The target is an acylphosphatase from an Elusimicrobiota bacterium, possibly a single domain of it. Its site spans helices, strands and loops, mixing charged and hydrophobic side chains.

Target sequence: MDKIIIKIYGRVQGIGYRWFIYEIAQKYSLCGWVQNMDDGSVECGVKGLGDDINKFIDEIKKNYILAVVENIEIIKAENVEFPENFIIRR

Starting antibody Fv: VH: EVQLVESGGGLVQPGGSLRLSCAASGFTFDRSFIHWVRQAPGKGLEWVAYIDPDDGITSYADSVKGRFTISADTSKNTAYLQMNSLRAEDTAVYYCARQEFTFDYETGTPTGLEMDYWGQGTLVTVSS VL: DIQMTQSPSSLSASVGDRVTITCRASQSVDDALAWYQQKPGKAPKLLIYSASKLQSGVPSRFSGSRSGTDFTLTISSLQPEDFATYYCQQVWDAPFTFGQGTKVEIK

The structures are models, and every effect on binding is a computed estimate, untested by experiment. H: and L: mark the antibody's heavy and light chains, each numbered sequentially; unprefixed residues belong to the target. Each mutant is built on the running best and compared with it, beginning with the starting Fv.

## Mutant 1

H:D54, in CDR-H2, forms a salt bridge with R18. What is your verdict on H:D54R: a help, a hindrance, or neither?

Prediction: a large hindrance. No reliable binding pose emerges, probably because an attraction to R18 becomes a repulsion.

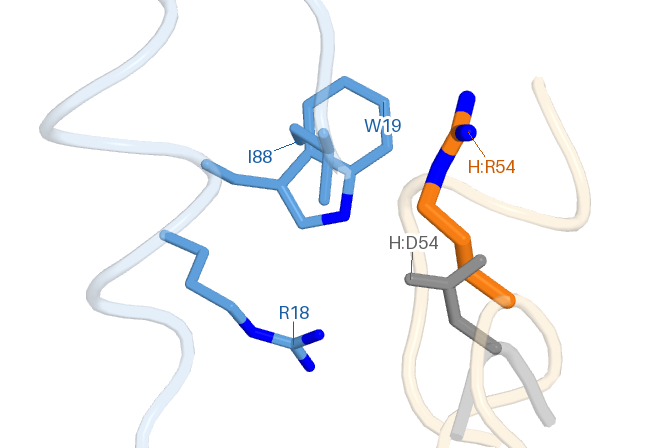
H:D54R near R18, W19 and I88, with the old side chain gray, the new one orange and target residues blue. Throughout, dashed lines are the polar contacts of just the one model drawn; some don't hold up in repeat predictions, and the text doesn't count them.

## Mutant 2

H:I57 grazes G14 and N36, H:F101 lies against I15 and G16, H:P110 against F20 and Y64, and L:D30 against I65. If we introduce H:I57K+H:F101Y+H:P110R+L:D30R, does binding go down?

Prediction: yes, steeply. The model cannot place the antibody with confidence. Added positive charge may suit this arginine-rich site poorly, but no replacement can be singled out.

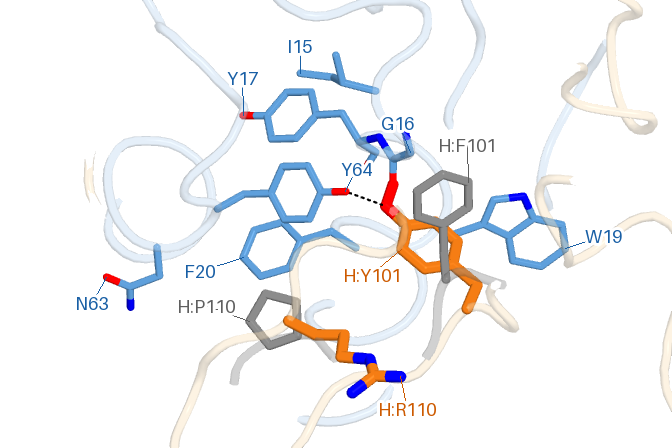
H:F101Y and H:P110R with I15, G16, W19, F20 and Y64.

## Mutant 3

H:D52 also pairs with R18. Does H:D52Y hurt or help?

Prediction: it hurts badly. The pose becomes uncertain, plausibly because a bulky, neutral ring cannot stand in for a carboxylate.

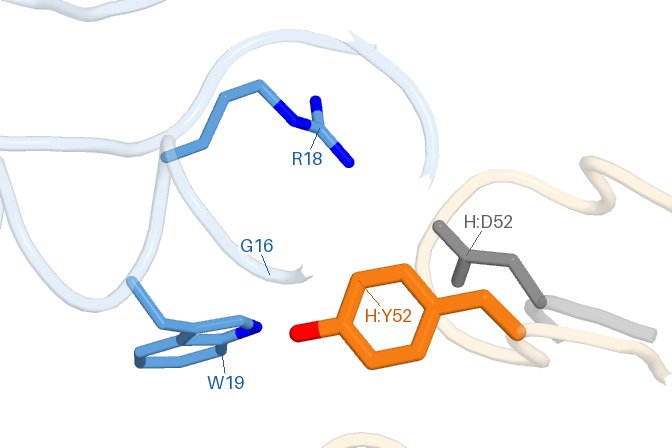
H:D52Y beside G16, R18 and W19.

## Mutant 4

H:Y105, in CDR-H3, hydrogen-bonds to E23. Is H:Y105G bad news for binding?

Prediction: neither good nor bad. Glycine makes no lasting contact, and the salt bridge from H:R31 to E23 also goes. However, H:F103 trades I24 for W19 and Y64, and the H:T107 backbone bonds to K27, which may compensate.

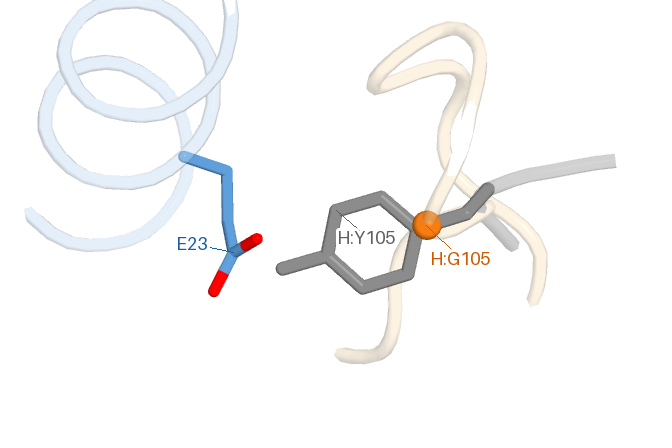
H:Y105G beside E23.

## Mutant 5

Take the same tyrosine, bonded to E23. Is binding diminished in H:Y105L?

Prediction: no, it is about the same. Leucine rests against E23 and bonds to K27 through its backbone, while neighboring contacts shift. The tyrosine's hydrogen bond appears dispensable, though neither replacement is kept.

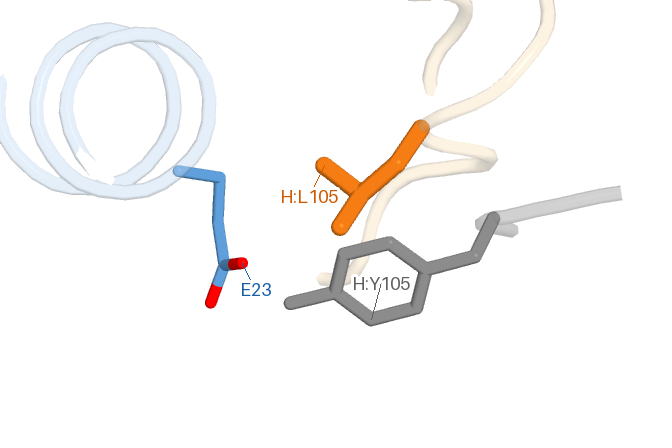
H:Y105L next to E23.

## Mutant 6

H:R31, in CDR-H1, leans on W19 and E23 and forms a salt bridge with the latter. How would you judge H:R31Y: help, hindrance, or neither?

Prediction: a hindrance. Tyrosine touches W19 and I88 but gives up E23. The lost charge pair may matter, although mutant 4 shed it without evident cost.

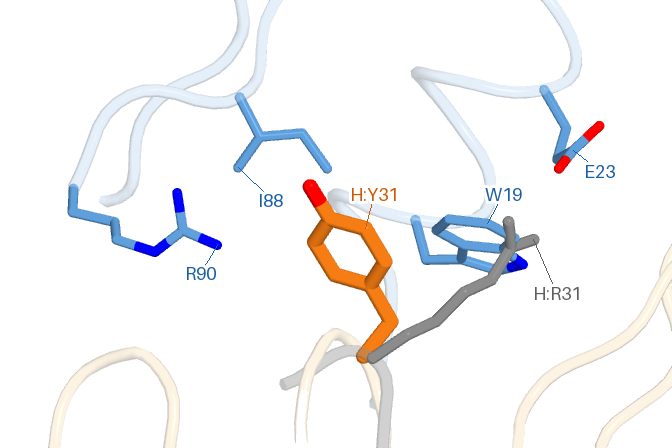
H:R31Y among W19, E23, I88 and R90.

## Mutant 7

Return to H:D52 and its salt bridge with R18. Does binding fall with H:D52N?

Prediction: yes, sharply. No dependable pose is found. Asparagine is nearly the size of aspartate, so lost charge is the likely explanation, and it fits the tyrosine result too.

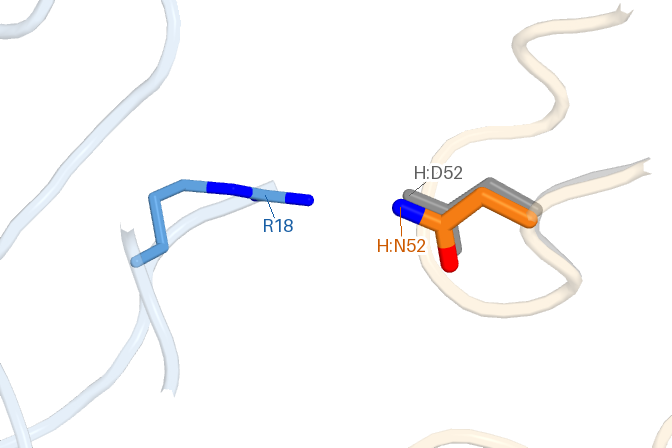
H:D52N beside R18.

## Mutant 8

H:F33, in CDR-H1, covers G14 and I15. Would you say H:F33N hurts or helps?

Prediction: it helps, and becomes the running best. Asparagine hydrogen-bonds to the G14 backbone and H:I57 settles against Q13 and G14, though some contact with I65 is lost. Glycine leaves its backbone exposed, which probably suits a small polar partner better than a ring.

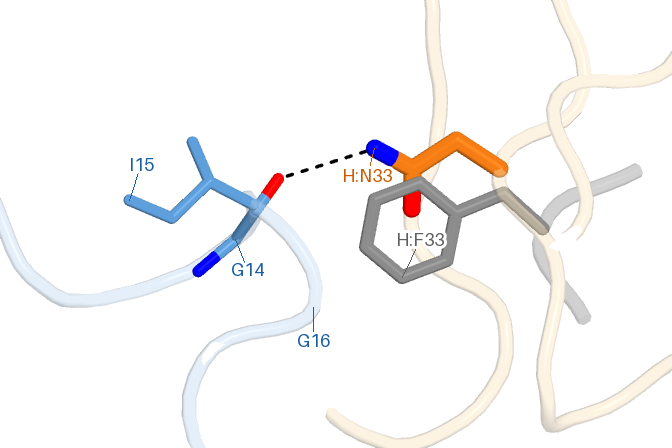
H:F33N with G14, I15 and G16.

## Mutant 9

In this new background, H:D52 only brushes G14 and R18. Is H:D52E bad news?

Prediction: no, good news, and it is carried forward. Glutamate lies against G14 and forms a salt bridge with R18, while H:D54 gains contact with R90. The extra methylene apparently brings the charge back within reach.

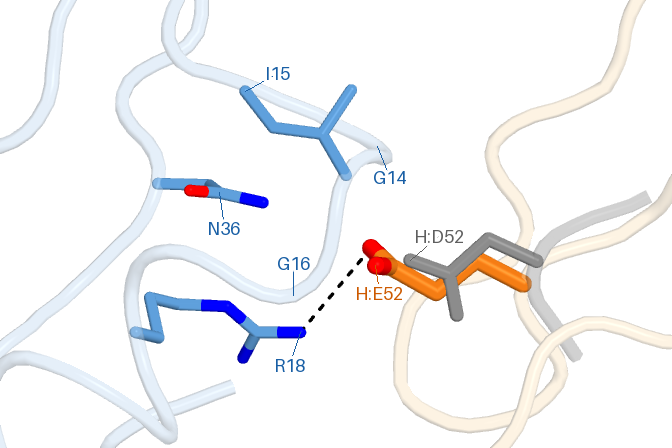
H:D52E with G14, I15, G16, R18 and N36.

## Mutant 10

L:D93, in CDR-L3, sits against R11 in a salt bridge. Does L:D93N diminish binding?

Prediction: yes, greatly. Asparagine still hydrogen-bonds to R11, but a neutral bond seems a poor substitute for the charge pair.

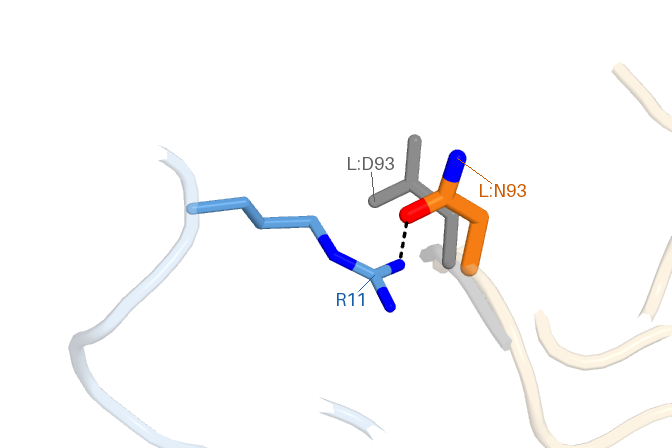
L:D93N facing R11.

## Mutant 11

H:T102 and L:F96 have no lasting target contact. H:F103 lies against F20, E23 and I24, while L:W92 touches R11 and V68 and bonds to R11 through its backbone. What is your verdict on H:T102G+H:F103Y+L:W92Y+L:F96L?

Prediction: a help, and all four enter the running best. H:Y103 keeps the same neighbors, L:Y92 retains just the backbone bond, and H:G102 and L:L96 stay out of steady contact. H:Y50 gains packing against G14. These contacts do not clearly explain the gain, and no single replacement earns the credit.

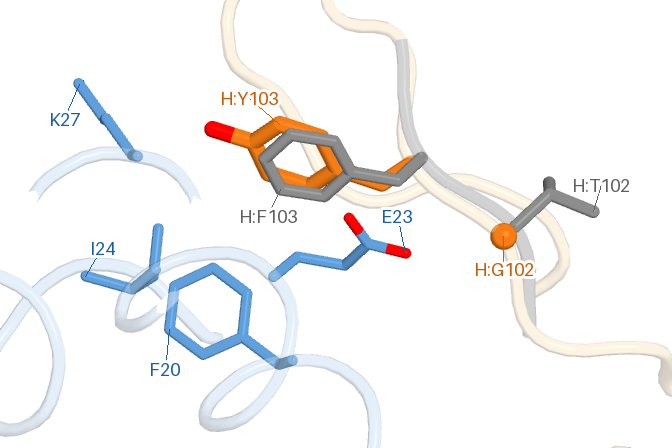
H:F103Y and H:T102G with F20, E23, I24 and K27.

## Mutant 12

L:Y92 now holds R11 through its backbone. If we introduce L:Y92L, does binding drop?

Prediction: no, it holds steady. Leucine exchanges that bond for hydrophobic contact with I65 and L66, while H:L113 loses Y64. The trade looks even, and tyrosine stays.

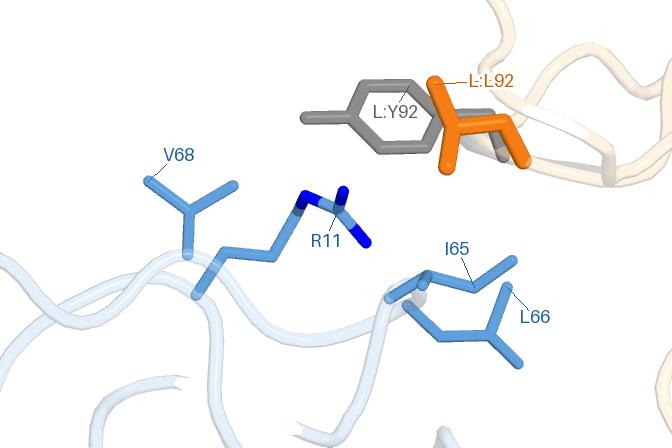
L:Y92L among R11, I65, L66 and V68.

## Mutant 13

H:D54 pairs with R18 and R90, and L:D93 with R11. H:Q99 grazes L66, and H:F101 contacts I15, G16 and W19. Does H:D54T+H:Q99K+H:F101Y+L:D93Q hurt or help?

Prediction: it hurts severely. No trustworthy pose remains. Removing acids that face arginines is a likely cause, though the effects cannot be separated.

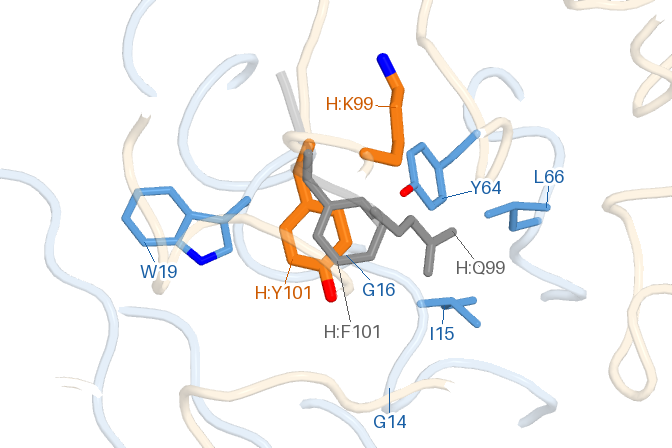
H:F101Y and H:Q99K with G14, I15, G16, W19, Y64 and L66.

## Mutant 14

H:E52 touches G14, H:D55 bonds to N36, and both pair with R18. L:Y92 and L:D93 hold R11. Is H:E52A+H:D55H+L:Y92V+L:D93S bad news?

Prediction: yes, very bad. The model finds no convincing arrangement. Both R18 and R11 lose acidic partners, which could explain it without isolating any one replacement.

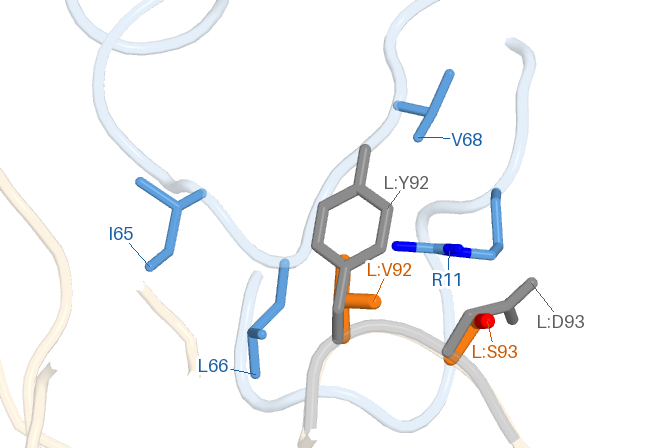
L:Y92V and L:D93S, laid onto the earlier design's pose, with R11, I65, L66 and V68.

## Mutant 15

H:D30 skims W19, and H:Y50 contacts G14 and bonds to its backbone. H:D55 engages R18 and N36, and H:Y105 engages E23. Is binding diminished in H:D30S+H:Y50R+H:D55M+H:Y105W?

Prediction: yes, diminished. Serine still skims W19, and tryptophan keeps the E23 bond while reaching Q26 and K27. But H:R50 hardly meets G14 and I15, and H:M55 rests on N36 and R90 without the old polar links. Those losses may outweigh the added packing.

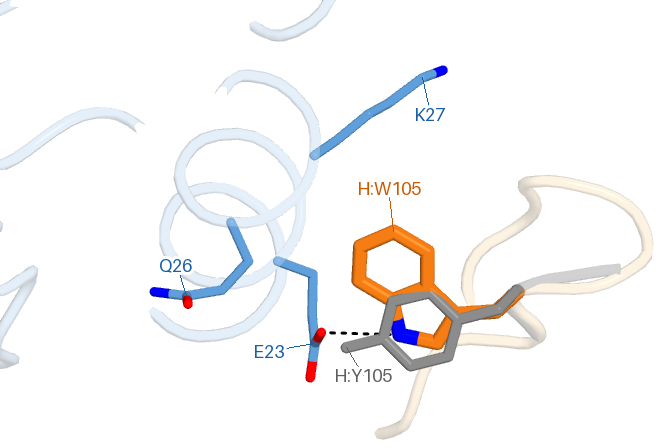
H:Y105W with E23, Q26 and K27.

## Mutant 16

L:D30, in CDR-L1, rests against I65. Is L:D30K a help, a hindrance, or neither?

Prediction: neither, really, and it is not kept. Lysine also touches I65, suggesting that charge matters little beside this nonpolar residue.

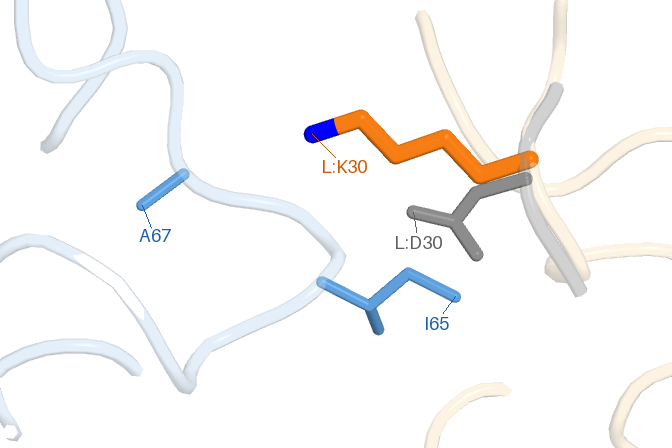
L:D30K near I65 and A67.

## Mutant 17

L:A32 makes only glancing contact with I65 and L66. Does binding go down with L:A32V?

Prediction: no, it stays about level, and alanine remains. Valine meets both residues more fully, but H:L113 loses Y64 and I65, so the packing seems merely redistributed.

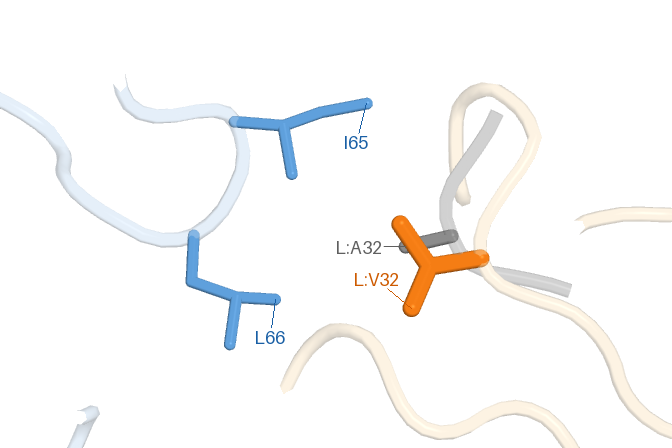
L:A32V beside I65 and L66.

## The overall best

Mutant 11 is the overall best, carrying H:F33N+H:D52E+H:T102G+H:F103Y+L:W92Y+L:F96L. Its interface is modeled with confidence, and its predicted binding is far better than that of the starting Fv.

Final sequences: VH: EVQLVESGGGLVQPGGSLRLSCAASGFTFDRSNIHWVRQAPGKGLEWVAYIEPDDGITSYADSVKGRFTISADTSKNTAYLQMNSLRAEDTAVYYCARQEFGYDYETGTPTGLEMDYWGQGTLVTVSS VL: DIQMTQSPSSLSASVGDRVTITCRASQSVDDALAWYQQKPGKAPKLLIYSASKLQSGVPSRFSGSRSGTDFTLTISSLQPEDFATYYCQQVYDAPLTFGQGTKVEIK

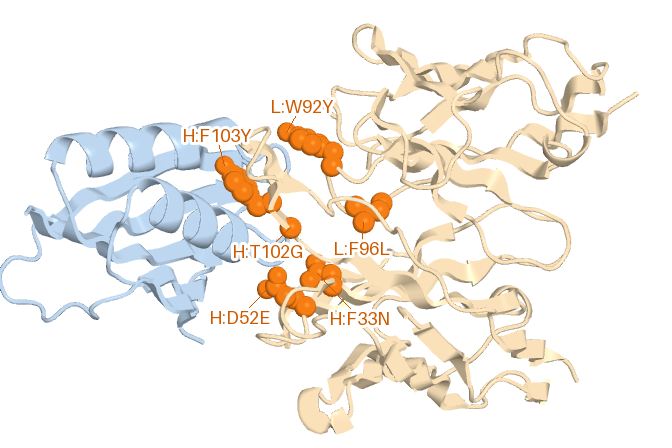
The final complex, with the target pale blue, the binder pale orange and side chains differing from the start as orange spheres.

## What does this target want?

Above all, the predictions favor acids facing the target's arginines. H:E52, H:D54 and H:D55 gather around R18, H:D54 also reaches R90, and L:D93 pairs with R11. The evidence is clearest at H:52, H:54 and L:93, where single replacements remove or reverse the charge. Reach seems to count too, with glutamate preferred at H:52 once H:N33 is present.

The exposed G14 backbone suits hydrogen-bonding partners, H:N33 and H:Y50, and H:R31 is favored over tyrosine beside W19 and E23. Aromatic and nonpolar side chains cover the rest: H:F101 at I15 and W19, H:Y103 at F20 and I24, H:P110 at F20 and Y64, and H:L113 along Y64 to L66. None of those four is tested alone. H:105, L:30, L:32 and L:92 tolerate the single replacements tried, without predicted gain.

The models argue against neutralizing the arginine-facing acids, even with similarly shaped amides, against placing positive charge opposite R18, and against surrendering a salt bridge to those arginines for extra packing.